# Changing a minibinder against amidophosphoribosyltransferase

The target is amidophosphoribosyltransferase from Methylococcaceae.

Target sequence: MMQRCPCCNARLGGSAVCPRCQTDLGHVDKAQQFAQYHLSESIRYWQEQSVEHSLKALELSLCLNKTELALGFRDFLIHQHCRSILDLLALKQWLSAKRRLYQVRLLMPHSQKLQQLSGFADYLLATHHQTDR

Starting binder: MSEEEKRLARRRPERLYRALLRAYRREARERPGSERFRRLRELVRRFERFRREFEAASDEEFRAVLERSNELFSEVLVELAKQ

Computed backbone of the complex, before any changes:
Amino acid sequence: MMQRCPCCNARLGGSAVCPRCQTDLGHVDKAQQFAQYHLSESIRYWQEQSVEHSLKALELSLCLNKTELALGFRDFLIHQHCRSILDLLALKQWLSAKRRLYQVRLLMPHSQKLQQLSGFADYLLATHHQTDR
Amino acid sequence: MSEEEKRLARRRPERLYRALLRAYRREARERPGSERFRRLRELVRRFERFRREFEAASDEEFRAVLERSNELFSEVLVELAKQ
Repeated sequence: MMQRCPCCNARLGGSAVCPRCQTDLGHVDKAQQFAQYHLSESIRYWQEQSVEHSLKALELSLCLNKTELALGFRDFLIHQHCRSILDLLALKQWLSAKRRLYQVRLLMPHSQKLQQLSGFADYLLATHHQTDR
Repeated sequence: MSEEEKRLARRRPERLYRALLRAYRREARERPGSERFRRLRELVRRFERFRREFEAASDEEFRAVLERSNELFSEVLVELAKQ
């Protein structure tokens, strides 16, 4: 049971609408519940190696509620994919790196490193022939 | 590693640690004898060991300490996703 408004910390006295800031706490509580649901789904998809489903669920979770856990998970995923893409580039698998960059495109706005890797992969493809392997 | 990469590498564990501590404190208050409380307590102990190692790490050790900690981060993520 919520005792205080999460927005302004006023005592609620059992009200669904905060008496101080007028926030509709029923909608806030639903958004927080849906954010947690989607975050759990995102992590489950990640464990199953369903990259695009994981990132879509994470995006939905973050749109509903920007928790430290969800932000921490996004940072963790950015790091993991940057490492994976660098490994592919080091193996001269430039098309595979581009495919991975596309798979993780929802992370692109949140990582300067991913953006730099995308430009680097484009440069490598433009200056070298890569047969599809 | 660049200084920017080091700053970002420090930020990632701090977000997870704060989330873990929040969950641990809530469980300690609401269900102090629970199995989940014991799992969270153990994760906190492991994370605090990581934080000491990470703070003490040389520039040469820094990357290796982070790589060894990926399993811990994964376990924290999975545990905190449960509700």

All structures, and all verdicts on whether a change strengthens, weakens or preserves binding, are computed rather than measured.

1. The first design changes the starting binder from R to N at position 18, L to I at 80 and A to L at 81. R18 forms a salt bridge with target E68, L80 rests on target L69, and A81 meets target S40 and I43. Predicted binding is far weaker, with no reliable placement of the binder. Leucine may crowd the space alanine fills, and asparagine cannot supply the lost charge.

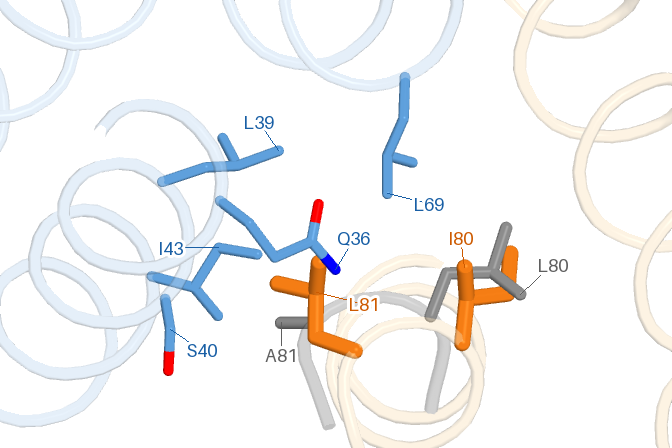
A to L at 81 and L to I at 80, with old side chains gray, new ones orange, and target residues including S40, I43 and L69 blue. The close-ups each come from a single predicted structure, whose polar contacts are dashed; the text follows the consensus of the predictions, so the two can differ.

2. The starting binder, still the current lead, receives E to L at position 5, R to K at 68 and S to R at 74. E5 pairs with target K113, R68 has no lasting contact, and S74 grazes target W46 and F76. Predicted affinity drops sharply. No dependable complex emerges, perhaps because arginine is too bulky beside those rings or because the charge pair is gone.

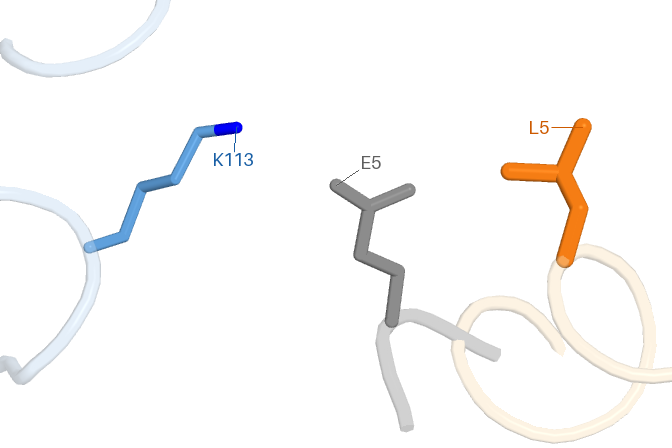
E to L at 5 near target K113, overlaid on the lead's pose.

3. Next come N to Y at position 70 and L to V at 77. N70 only brushes target F76, while L77 sits against target F73 and F76. Predicted binding is much weaker, and the binder's placement is uncertain. The shorter valine may fail to reach across this aromatic patch.

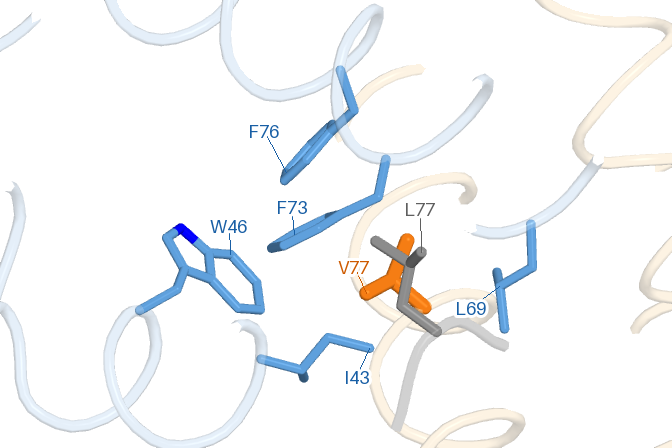
L to V at 77 among target I43, F73 and F76.

4. This design combines R to K at position 12, L to D at 16 and V to A at 78. R12 lies along target D75, F76 and H79, hydrogen-bonding to the last; L16 covers target G72, and V78 touches target Q47. The result is far lower predicted affinity, without a trustworthy pose. Burying aspartate against glycine, which has no side chain to balance the charge, is a plausible cost.

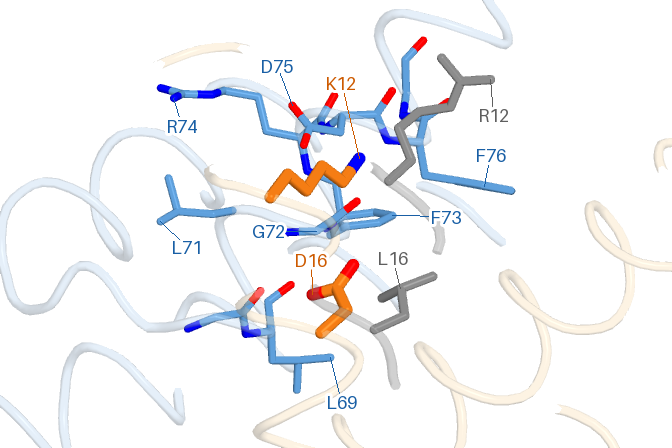
R to K at 12 and L to D at 16 near target G72, D75 and F76, overlaid on the lead's pose.

5. Changing L to Q at position 77 and L to F at 80 alters the leucines that meet target F73, F76 and L69. Predicted binding weakens greatly, leaving the new contacts unclear. Glutamine may be too polar for this hydrophobic surface, and phenylalanine too large.

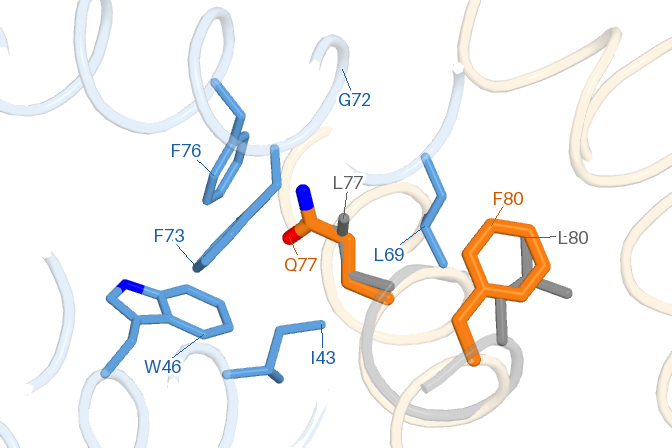
L to Q at 77 and L to F at 80 near target L69, F73 and F76, overlaid on the lead's pose.

6. Here the changes are E to A at position 5, R to L at 15 and N to Y at 70. E5 pairs with target K113 and N70 skims target F76, while R15 lies across target L71 and G72 and salt-bridges to target D75. Predicted affinity is much lower, and no clear pose results. Leucine might mimic arginine's hydrocarbon stem, but it lacks the charged tip.

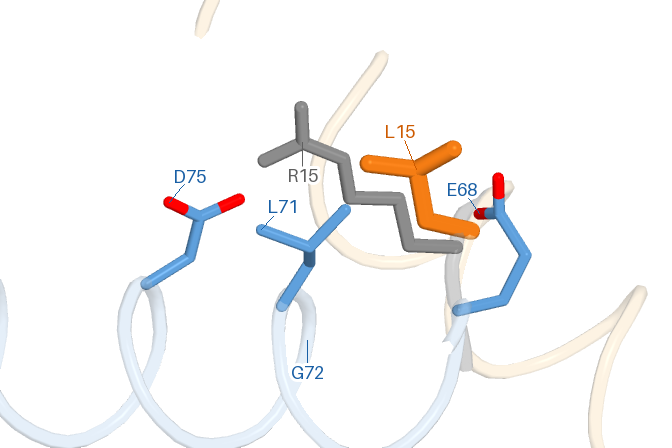
R to L at 15 near target L71, G72 and D75, overlaid on the lead's pose.

7. R to Y at position 15 accompanies A to S at 19. R15 reaches over target L71 and G72 to D75, and A19 touches target L69. Binding is predicted to be far weaker, with the arrangement unresolved. Losing arginine's charge may again matter, as may setting a hydroxyl against a hydrophobic leucine.

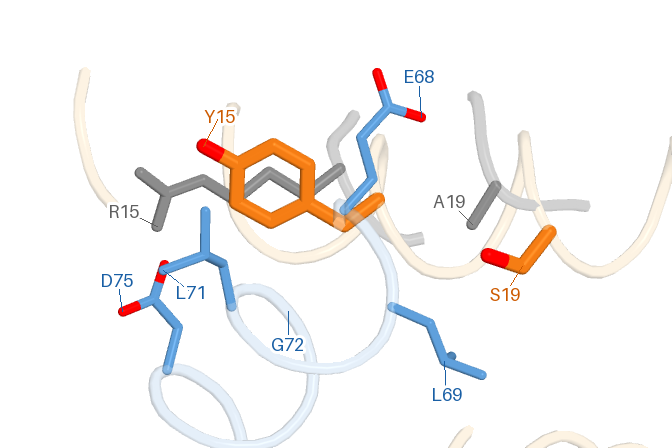
R to Y at 15 and A to S at 19 beside target L69, L71 and D75.

8. The lead now takes R to K at position 18, N to S at 70 and L to K at 80. The old residues respectively pair with target E68, brush target F76 and rest on target L69. Predicted affinity falls steeply, and the contacts cannot be assigned. Since position 18 stays positive, the likelier problem is a charge on hydrophobic L69.

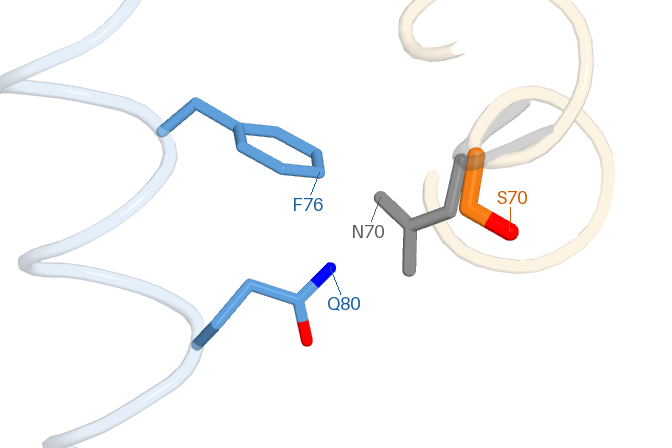
N to S at 70 near target F76 and Q80, overlaid on the lead's pose.

9. This design changes R to T at position 11, L to E at 16 and L to M at 80. R11 salt-bridges to target D75, and the leucines cover target G72 and L69. Much weaker binding is predicted, with no settled pose. Target E68 and D75 make this region acidic, so removing a positive charge and adding a negative one probably suits it poorly.

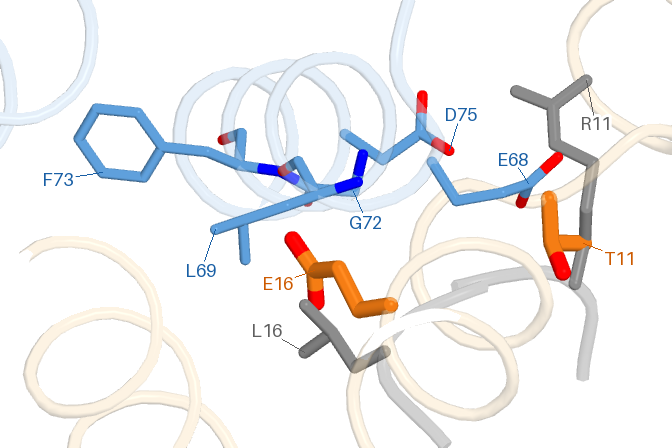
L to E at 16 and R to T at 11 near target E68, G72 and D75, overlaid on the lead's pose.

10. R to E at position 11 and Q to K at 83 replace a partner of target D75 and the terminal residue touching target Q36. Predicted affinity is lower. Neither new side chain keeps a steady hold on the target. Repulsion between binder E11 and target D75 may contribute, though the two changes cannot be separated.

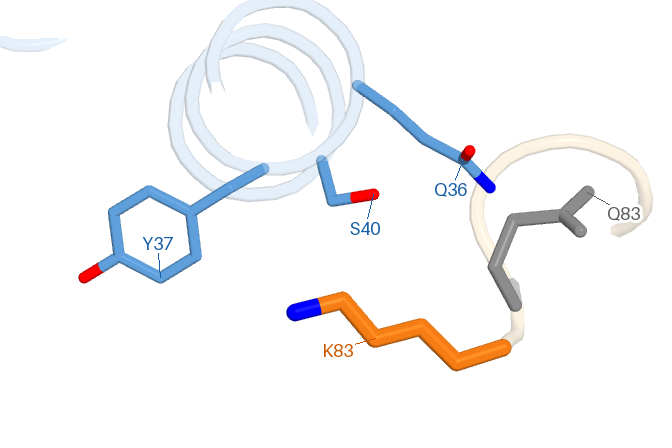
Q to K at 83 beside target Q36, Y37 and S40.

11. The next changes are R to K at position 12, L to V at 80 and A to V at 81. R12 contacts target D75, F76 and H79, L80 meets target L69, and A81 touches target I43 while its backbone hydrogen-bonds to target S40. Predicted binding is far weaker and the pose doubtful. Adjacent valines, which branch close to the backbone, could unsettle the helix end or fit the surface badly.

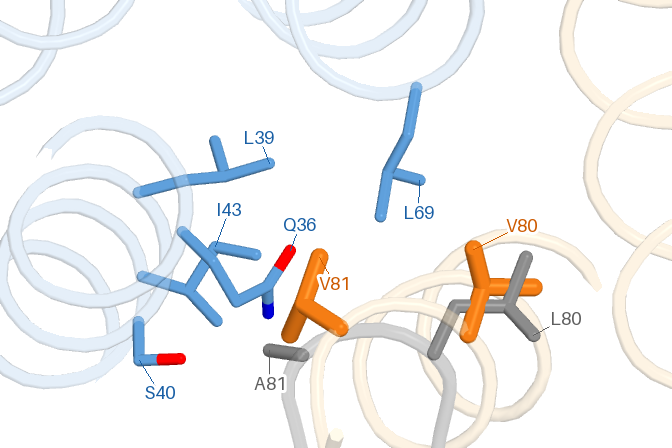
A to V at 81 and L to V at 80 near target S40, I43 and L69, overlaid on the lead's pose.

12. R to K at position 12 is paired with L to R at 77, both sites that lean on target F76. A large loss of predicted affinity follows, with no convincing complex. Arginine at 77 would probably bury a charge. Lysine at 12 may also pack less well than arginine's flat tip, but it is not tested alone.

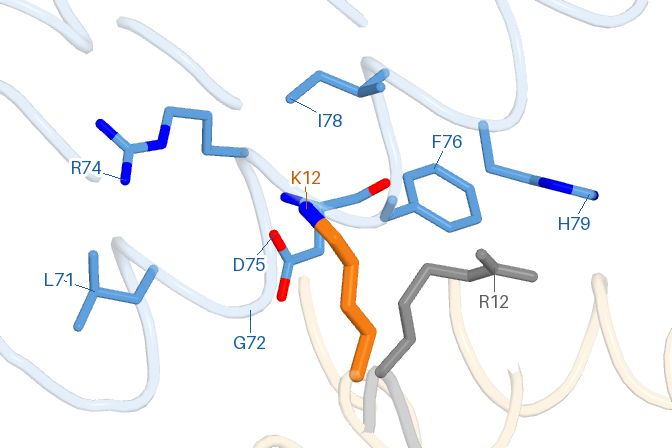
R to K at 12 near target D75, F76 and H79, overlaid on the lead's pose.

13. This design carries R to H at position 15, A to V at 19 and L to K at 80. R15 pairs with target D75, while A19 and L80 share target L69. Predicted binding is much weaker, and no reliable contacts emerge. Histidine is shorter than arginine and mostly neutral, and the other changes may bring unwelcome bulk and charge around L69.

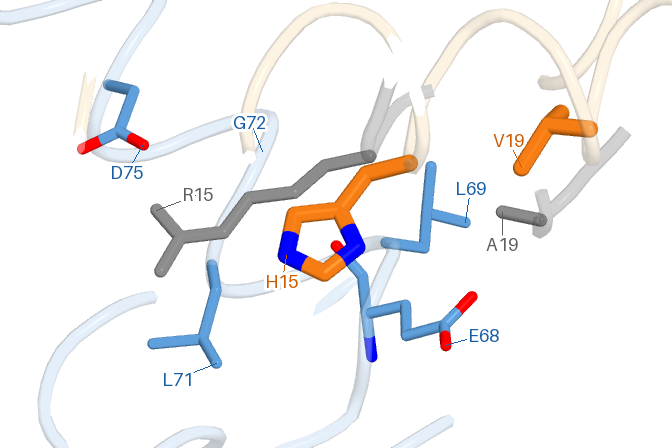
R to H at 15 and A to V at 19 beside target L69, G72 and D75.

14. L to I at position 77 comes with V to E at 78. L77 contacts target F73 and F76, and V78 contacts target Q47. Predicted binding is far stronger, and this design becomes the current lead. I77 keeps the aromatic contacts and adds target I43, while E78 lies against target W46 and Q47 and hydrogen-bonds to the latter. Binder A19 also gains target E68, and binder S74 settles against target W46. Isoleucine's shape may fill the hydrophobic patch better, though either change could be responsible.

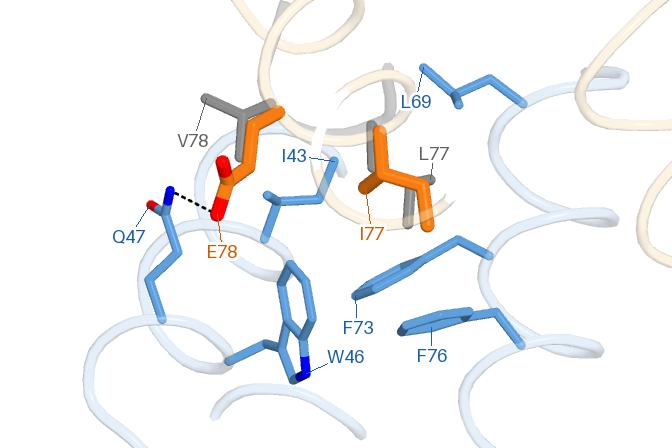
L to I at 77 and V to E at 78 among target I43, W46, Q47, F73 and F76.

15. With I77 and E78 carried forward, the changes are R to L at position 12, R to N at 15 and A to H at 19. Both arginines engage target D75 and its neighbors, and A19 sits against target E68 and L69. Predicted affinity is far below the lead's, and the pose becomes uncertain. Less positive charge near D75 and crowding at 19 are plausible causes.

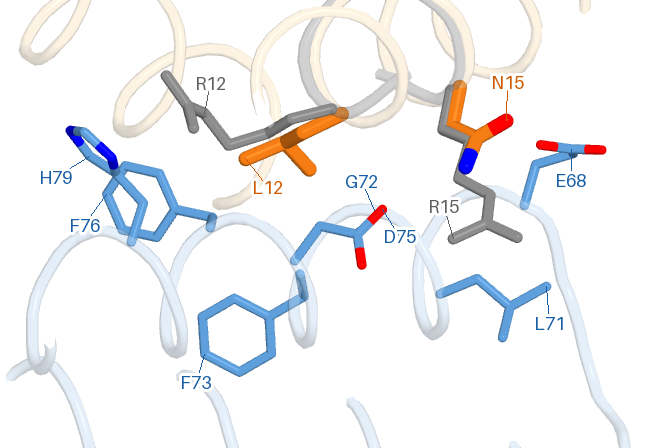
R to L at 12 and R to N at 15 near target D75, F76 and H79, overlaid on the lead's pose.

16. The same lead receives L to M at position 21, R to E at 45 and E to V at 78. L21 and R45 make no consistent target contact, whereas E78 touches target W46 and Q47. Predicted affinity is higher, so these changes are kept. M21 and E45 likewise lack steady contacts, and V78 retains only its packing against Q47. The contacts do not explain the gain, but glutamate at 78 appears dispensable, pointing to I77 as the likelier source of the earlier improvement.

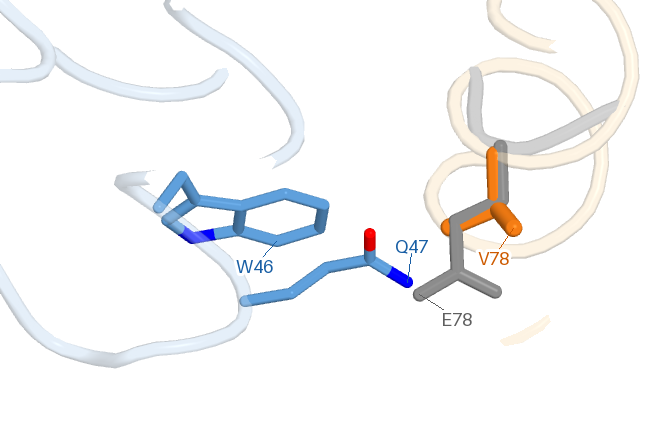
E to V at 78 beside target W46 and Q47.

Design 16 is the best overall, with far stronger predicted binding than the start, from which it differs by M21, E45 and I77.

Final binder: MSEEEKRLARRRPERLYRALMRAYRREARERPGSERFRRLRELVERFERFRREFEAASDEEFRAVLERSNELFSEVIVELAKQ

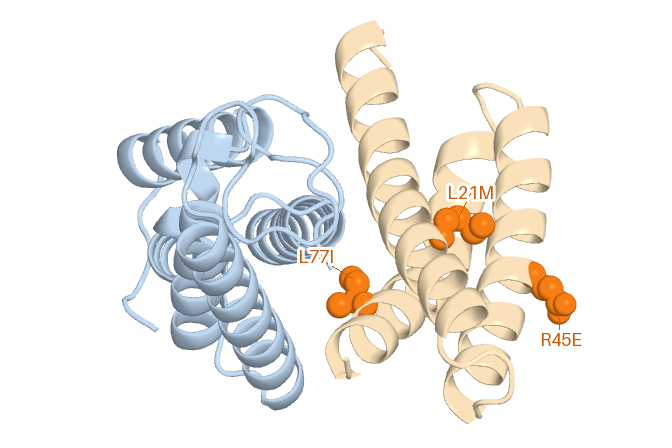
The final complex, with the target pale blue, the binder pale orange and side chains that differ from the start as orange spheres.

The predictions favor an interface carried by the binder's first and third helices. On the first, they favor arginines at 11, 12, 15 and 18 facing target D75 and E68, a hydrophobic leucine at 16 over target G72, and a small alanine at 19. On the third, they favor isoleucine at 77 against target I43, F73 and F76, leucine at 80 on target L69, and alanine at 81 by target S40 and I43. Binder F73 and S74 add packing on target F76, while binder E67 and Q83 hydrogen-bond to target H79 and S40, respectively. Position 78 accommodates valine or glutamate.

The predictions disfavor removing the arginines, putting acids at 11 or 16, placing polar or charged groups at 77 or 80, and enlarging 19 or 81. Because every design combines changes, these preferences for individual positions remain inferences.